# Designing a minibinder against cytochrome c4

Cytochrome c4 is a bacterial heme protein that carries electrons. The site considered here spans helices and loops, with nonpolar and aromatic side chains alongside several lysines.

Target sequence: MKQTLFLAVFASVLVTASPAWSADEAKTDANADTKVKQLVKKQCGGCHGDDGNSVKPTVPKLAGQHADYLYKQLRNFKATDGKPAGPSNPMYPTPSDLVYIASPEGKLPERTNPLYFVVMNGMVKDLTDADMKAVAVYFSEQTRKSADSVTKSGEGFEAAQRLYRVGDAVRHVPSCAGCHGPTGDGLPAQFPRLSGQLANYTLKQLKNFRAGYRTNDPNRMMRDITYRLTEEEIEALSDYIAGLR

Starting binder, 93 residues: QHLRVLTRKNVIKVLENLVEESKKAGDKYVLNTSKAYLEHFQGKTDEEYRELVFSHMVQMKDFLEQLRDMAKELGRQDIVDTVEDMIKDVKSL

Co-folded model of the target and the binder:
């Protein structure tokens, strides 16, 4: 009957299981959610809608777009006047960060044409890197409301469907589906979701790539593709893409 | 060379009017767009503005068409007419 009796001393120390870790975690999540929603409403929602479902023909829907793509675009807009916004985190570069390594002068990809991108260059001017990440994640989590599609039939539309699905080997045009997926869902980082996007926005971007007014595509990928397309094909693709689901 | 209507001063005046009218209408799209361009052109000299116009005529035409469309949205036909004259200036270059 040795020492077992004094080991029966109950730990009468009331360890109040403070829910502080649960309450603090929940409070922190609610505060971060409130901050990003306020930022979006103040800085983004007037044009893109508070949920990223723009109704302005040339203002893109952001709802359901890949977060890495959105973040890359915000950084590329912030490189106003040839001042690149540095890498998002030098220790943990994103796939978008790796693209700027290929620049001969160490320049980041930029989306700063002095007339086409002035509005977005101004809107991102005072955003921190943390703001841009939070906004990108916020919109990526929103449900996209389908764009109004212009359903057309005939040779132009069928040719666009063939270009999208198969490409054109004779002209060295790769299929759009090879990168953006058969339903236009895209792939994280470099291949945006196209499905449900406003047709006039898509049209303007394809024209801007083709003309060299938008140059933030890695390795000139979209510029080289759109260079090989006719204006009629770009118009028809924009209508076809808007109807993708 | 013949920028009689499409001067920096006149573009700024159009943008200032669009800012004022969009505030009255509660139109955040026109307000934010007009304010961004107003700041952009206010930050340029007349010479920098002229260089911009002559080196970016396609983009300038698209910008003016956007101004016209915003003026239509606000129901300001007088601004629409002014911007249409500016578009004619670009086309004559």
């Amino acid at each position: 009957m040795k020492q077992t009796l004094f080991l029966a001393v109950f730990a009468s120390v009331l360890v109040t299981a403070s829910p502080a870790w649960s309450a603090d975690e929940a409070k922190t999540d609610a505060n971060a959610d409130t901050k990003v929603k306020q930022l979006v409403k103040k800085q983004c929602g007037g044009c893109h809608g508070d949920d990223g479902n723009s109704v302005k023909p040339t203002v893109p829907k952001l709802a359901g777009q890949h977060a890495d793509y959105l973040y890359k675009q915000l950084r590329n807009f912030k490189a106003t006047d040839g001042k690149p916004a540095g890498p998002s985190n030098p220790m943990y570069p994103t796939p978008s960060d790796l693209v700027y390594i290929a620049s001969p002068e160490g320049k980041l990809p930029e989306r700063t044409n002095p007339l086409y991108f002035v509005v977005m260059n101004g809107m991102v001017k005072d955003l921190t890197d943390a703001d841009m990440k939070a906004v990108a994640v916020y919109f990526s989590e929103q449900t996209r409301k389908s764009a109004d599609s212009v359903t057309k039939s005939g040779e132009g539309f069928e040719a666009a469907q063939r270009l999208y699905r198969v490409g054109d080997a004779v002209r060295h045009v790769p299929s759009c589906a090879g990168c953006h997926g058969p339903t236009g869902d895209g792939l994280p980082a470099q291949f945006p979701r196209l499905s449900g996007q406003l047709a006039n926005y898509t049209l303007k971007q394809l024209k801007n790539f083709r003309a060299g007014y938008r140059t933030n595509d890695p390795n000139r990928m979209m510029r080289d593709i759109t260079y090989r397309l006719t204006e009629e094909e770009i118009e028809a693709l924009s209508d076809y893409i808007a109807g993708l689901r | 060379q013949h920028l009689r209507v499409l001067t920096r001063k006149n573009v700024i005046k159009v943008l200032e009017n669009l800012v004022e009218e969009s505030k009255k209408a509660g139109d955040k799209y026109v307000l934010n767009t007009s304010k961004a361009y107003l700041e952009h052109f206010q930050g340029k000299t007349d010479e920098e503005y002229r260089e911009l116009v002559f080196s970016h005529m396609v983009q300038m035409k698209d910008f003016l068409e956007q101004l016209r469309d915003m003026a239509k949205e606000l129901g300001r036909q007088d601004i629409v007419d002014t911007v249409e004259d500016m578009i004619k200036d670009v086309k004559s270059l």

All structures and binding effects described here are computed, and none is measured.

The starting binder meets the target mainly through helices 2 and 4. Helix 2 lies against target L115, V118, V119 and M123, and helix 4 against target L115, Y116 and Y213. Each variant is made from, and compared with, the best design so far, called the incumbent.

## Around target P114 and L115

Binder Q59, on helix 4, rests against target L115, Y116 and Y213. The binder is changed by Q59→M, and the predicted result is enhanced binding. Methionine keeps those partners and adds target N113 and P114, so its flexible, nonpolar chain plausibly fits this surface more closely. The variant becomes the incumbent.

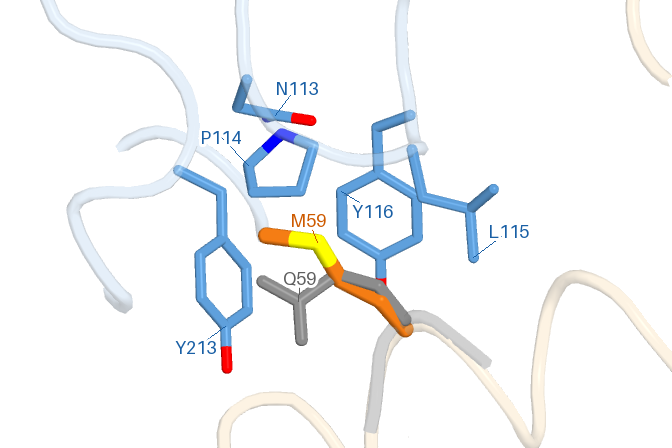
Q59→M, with the old side chain in gray, the new in orange, and target N113, P114, L115, Y116 and Y213 in blue. In every panel, a dashed line is a polar contact in that particular model; the text counts only contacts that most of the models share.

On helix 2, binder H40 hydrogen-bonds to the backbone of target P114 and touches target V118. The computed outcome for H40→Y is a wash. Tyrosine gives up the hydrogen bond but lies against target L115 and V118, perhaps an even trade. The incumbent stays.

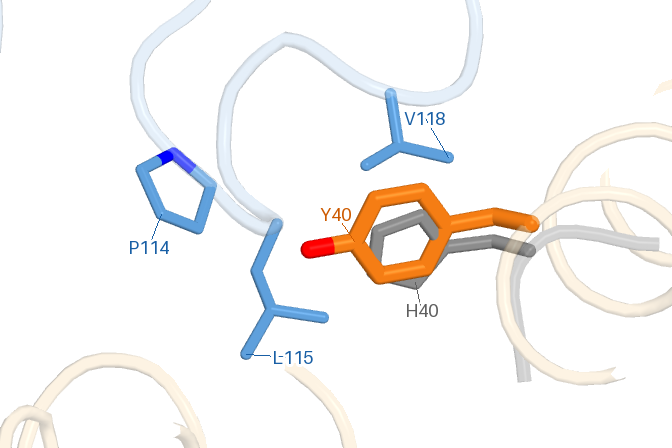
H40→Y beside target P114, L115 and V118.

M59→E puts a charge where methionine meets target N113, P114, L115, Y116 and Y213. Relative to the incumbent, it makes the modelled interaction stronger. Glutamate keeps the last three contacts and hydrogen-bonds to target N113, while binder Y37 regains a hydrogen bond to the target L115 backbone. A slender chain with a well-placed polar tip apparently suits this position too. The edit is carried forward.

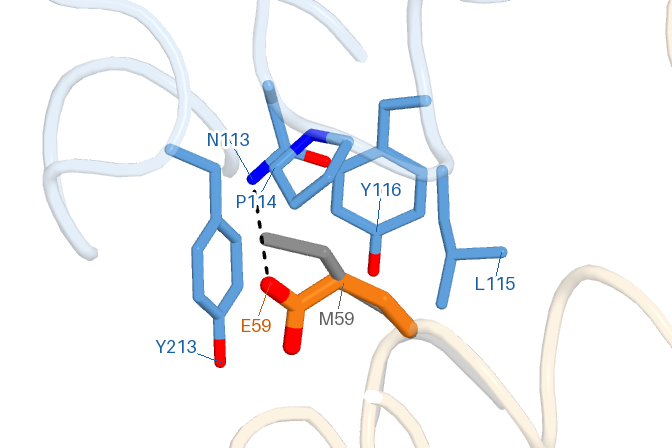
M59→E among target N113, P114, L115, Y116 and Y213.

H40→R + F41→L + V58→L + D62→L alters both helices. Binder H40 contacts target P114 and V118, F41 meets target L115, and V58 meets target Y213. Binder D62 hydrogen-bonds to target Y116 and forms a salt bridge with target K204. Of the two designs, the incumbent is predicted to be by far the better binder. The variant cannot be placed reliably on the target. Leucine cannot make the polar bonds of D62, but no single edit can be blamed.

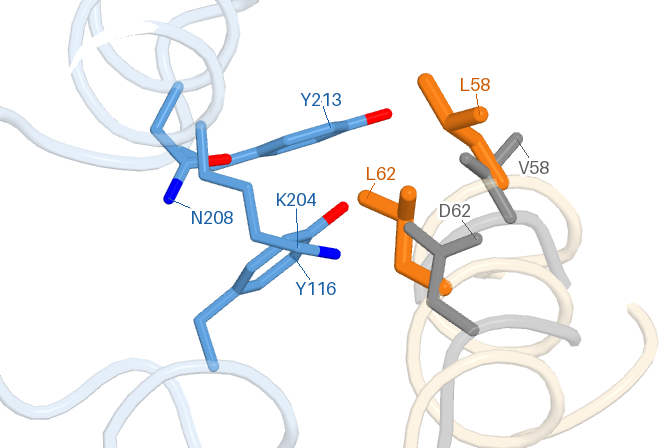
D62→L and V58→L with target Y116, K204, N208 and Y213.

E59→Y replaces the glutamate bonded to target N113. It yields a binder expected to grip far less firmly than the incumbent. Tyrosine still touches target L115, Y116 and Y213, but the hydrogen bond disappears, and binder L52 and H56 lose target P114. The rigid ring may hold its neighbours away from the target.

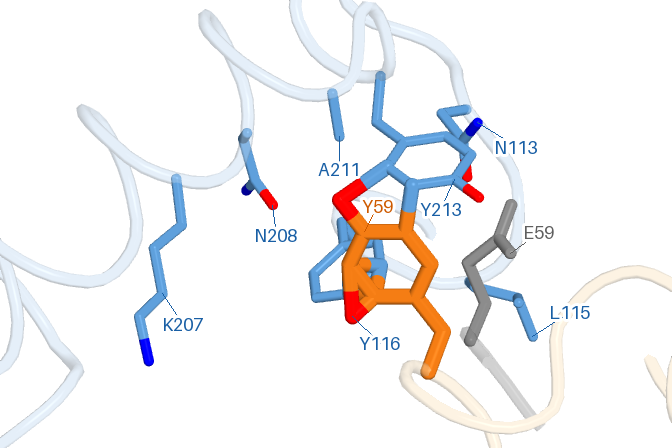
E59→Y with target residues including N113, L115, Y116 and Y213.

In T33→A + H56→F + E59→R + E73→Y, the old residues have partners that include target V119, P114, N113 and K56, respectively. With these edits applied, predicted binding is greatly reduced. No dependable arrangement of the complex emerges. Reversing one charge and removing a salt bridge could both matter, though the effects cannot be separated.

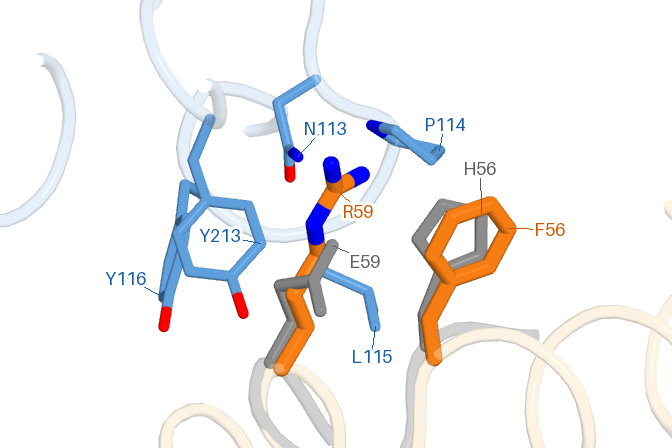
E59→R and H56→F, laid onto the earlier design's pose, near target N113, P114, L115, Y116 and Y213.

## From target K56 to the V119 helix

Binder Y29, on helix 2, lies against target C47, K56 and V59. When it is changed by Y29→E, what follows in the model is severe impairment. Glutamate keeps target C47 and forms a salt bridge with target K56, but loses target V59, and binder E73 loses its own bridge to that lysine. The edit seems merely to relocate a charge pair while sacrificing a broad aromatic surface.

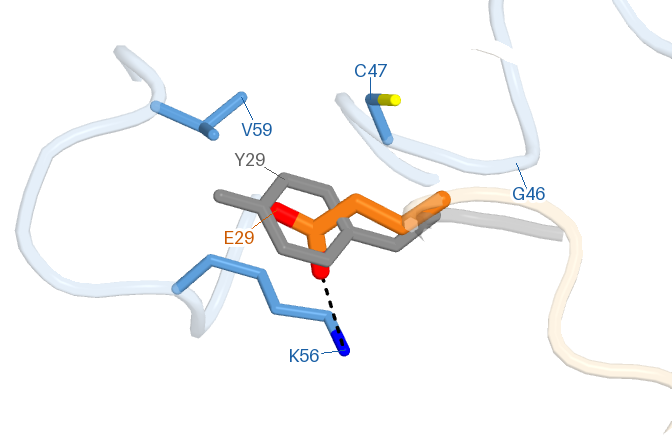
Y29→E beside target G46, C47, K56 and V59.

Binder L52, on helix 3, touches target P114 and L115. Against the incumbent, the predicted outcome for L52→Q is a loss. Glutamine retains only target L115, and binder Y37, H56 and V58 each lose a contact. A polar amide is probably a poor partner for these nonpolar residues.

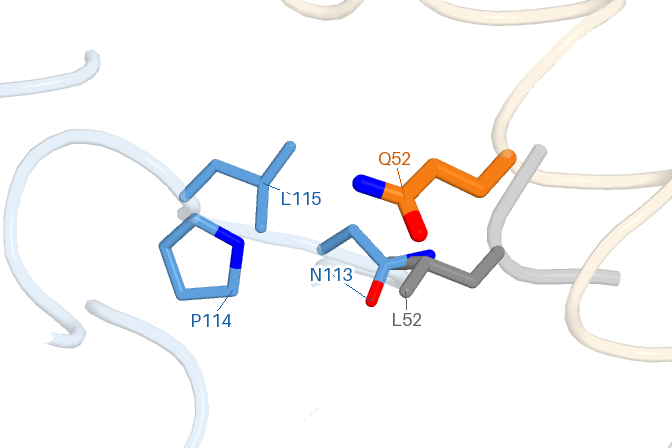
L52→Q near target N113, P114 and L115.

Y29→F + A36→L + L52→R + E73→I revisits those two positions, enlarges the alanine facing target V119, and removes the acid paired with target K56. Together the edits make the computed interaction much weaker. The variant's placement is uncertain, so contacts cannot explain the result, and the conservative Y29→F cannot be judged separately.

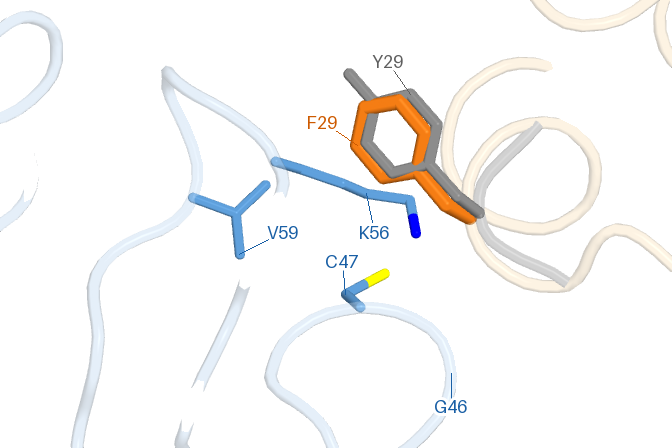
Y29→F with target G46, C47, K56 and V59.

In A36→V + H40→Y + E59→M + M86→L, the old alanine touches target V119, the histidine target P114 and V118, and the glutamate target N113, L115, Y116 and Y213. Binder M86, on helix 5, has no consistent target partner. Between incumbent and variant, the better predicted binder is the variant, and all four edits are carried forward.

Binder V36 now reaches target V118, V119, G122 and M123, Y40 touches target V118, and M59 exchanges target N113 for P114. Valine may fill space left by the target glycine, which has no side chain. That reading is attractive because Y40 alone is neutral and methionine alone trails glutamate, but no variant isolates the valine.

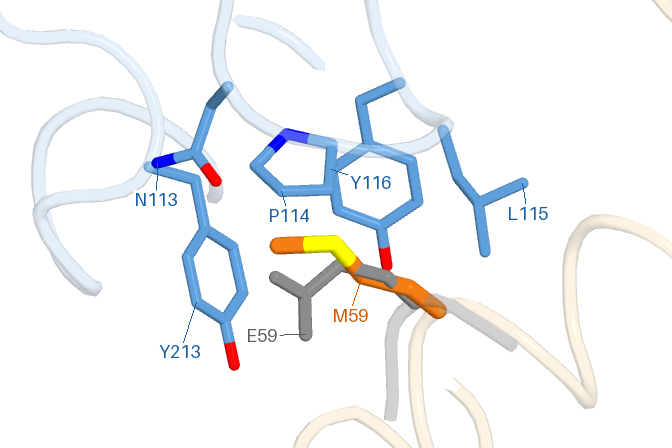
E59→M among target N113, P114, L115, Y116 and Y213.

## The target lysines and their neighbours

M59→Y + M60→L + D62→A + F63→Y reworks helix 4. Binder M59 and F63 contact target L115, M60 grazes it, and D62 engages target Y116 and K204. The resulting binder is expected to hold the target far less firmly. It has no well-defined position in the complex. This agrees with the earlier tyrosine at binder position 59, although the other edits may contribute.

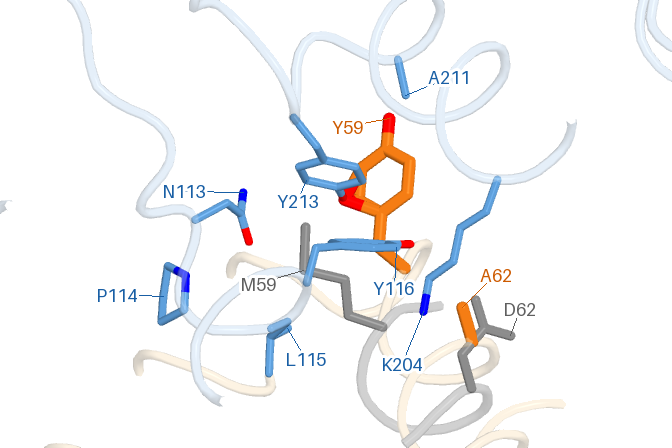
M59→Y and D62→A with target residues including L115, Y116, K204 and Y213.

Binder E39, on helix 2, forms a salt bridge with target K125. With E39→T applied, predicted binding is roughly maintained. Threonine finds no lasting partner, suggesting that the bridge adds little, as is common for charge pairs exposed to water. The incumbent keeps E39.

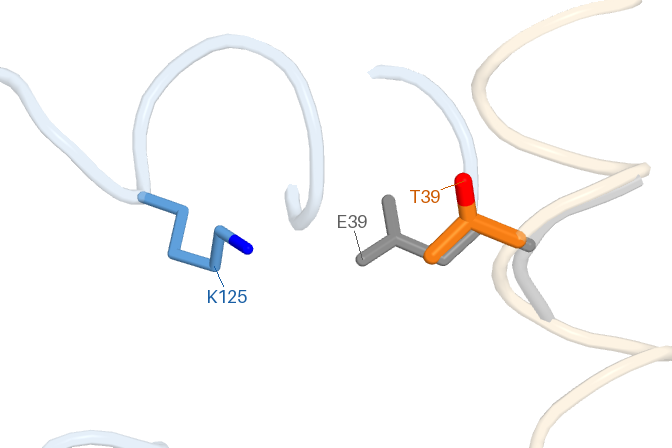
E39→T beside target K125.

Binder K28 touches target G46, L52 and H56 brush target P114, and E73 pairs with target K56. The binder is changed by K28→Q + L52→W + H56→V + E73→Y, and a large predicted impairment follows. The model offers no trustworthy complex. Crowding by tryptophan and loss of the acid are both possible causes.

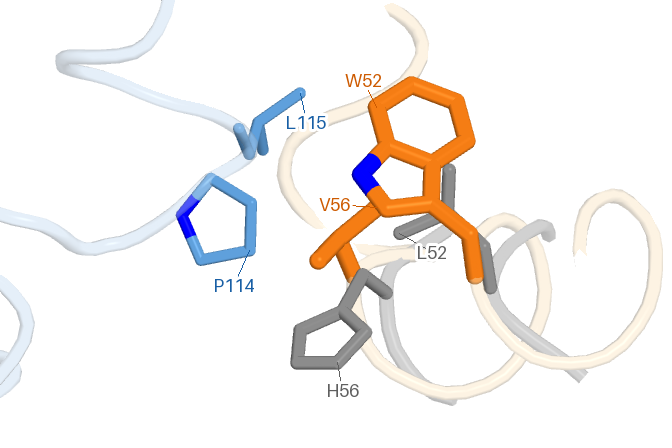
L52→W and H56→V near target P114 and L115.

E73→D shortens the helix 4 acid paired with target K56. The computed outcome is essentially a draw. Aspartate preserves the salt bridge, so either length appears to serve. The incumbent keeps E73.

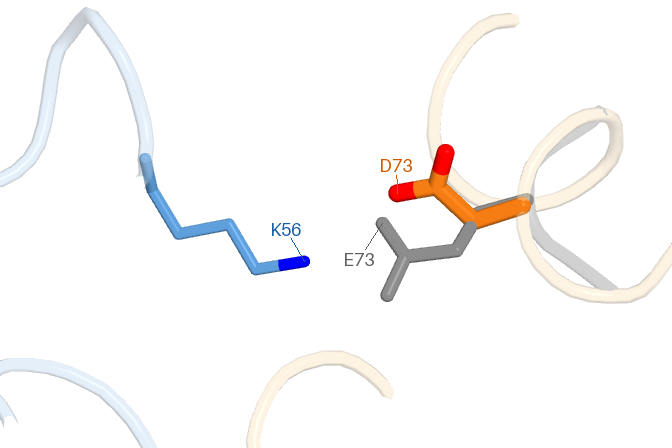
E73→D beside target K56.

## The surface from target L115 to V119

Binder Y37, on helix 2, rests on target V118 and V119. Relative to the incumbent, Y37→R makes the predicted interaction far weaker. No reliable binding geometry remains to inspect, but a charged arginine is probably a poor substitute for a ring lying on two valines.

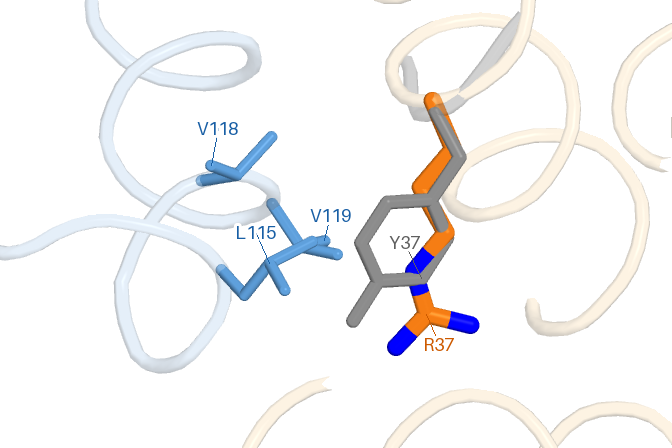
Y37→R, laid onto the earlier design's pose, with target L115, V118 and V119.

M59→W enlarges the side chain touching target P114, L115, Y116 and Y213. Of the two designs, the incumbent is predicted to bind much better. Tryptophan contacts target L115 and Y116 and hydrogen-bonds to the L115 backbone, but the binder shifts. Its F41 and F63 leave target L115, and its D62 loses the bridge to target K204. The ring seems too large to fit without displacing other contacts.

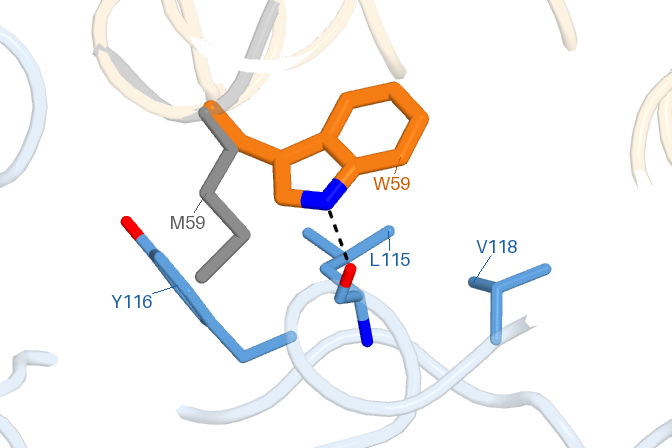
M59→W, with the old binder laid onto the new pose, beside target L115, Y116 and V118.

## The whole interface

The best design overall differs from the start by A36→V + H40→Y + Q59→M + M86→L. It is predicted to bind far better than the starting binder, and its interface is modelled with confidence.

Final sequence: QHLRVLTRKNVIKVLENLVEESKKAGDKYVLNTSKVYLEYFQGKTDEEYRELVFSHMVMMKDFLEQLRDMAKELGRQDIVDTVEDLIKDVKSL

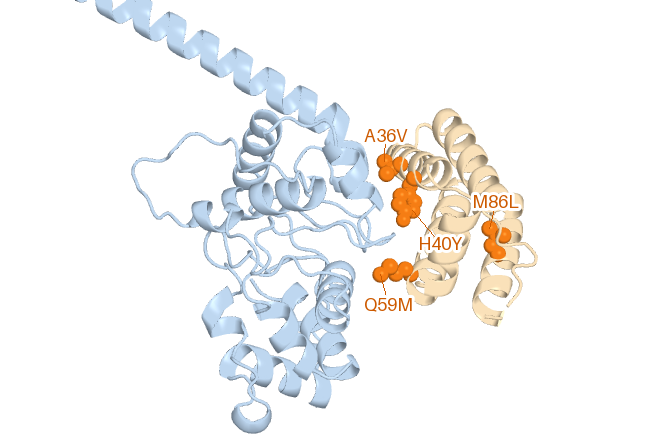
The final complex, with the target in pale blue, the binder in pale orange, and side chains that differ from the start as orange spheres.

The predictions favor a binder that covers target L115, V118, V119 and M123 with nonpolar and aromatic side chains, here binder V36, Y37, F41, M59 and F63. They prefer tyrosine to the charged replacements tried at binder positions 29 and 37, and leucine to glutamine at 52. Histidine and tyrosine fare alike at 40. Binder position 59, facing target L115, Y116 and Y213, does best with the flexible, unbranched methionine or glutamate, and poorly with tyrosine or tryptophan.

Among the binder's acids, E39 appears dispensable, and position 73 accepts glutamate or aspartate opposite target K56. Keeping that acid and binder D62, opposite target Y116 and K204, is prudent, although both are removed only alongside other edits. Above all, the predictions disfavor gaining one hydrogen bond or salt bridge at the expense of the surrounding fit.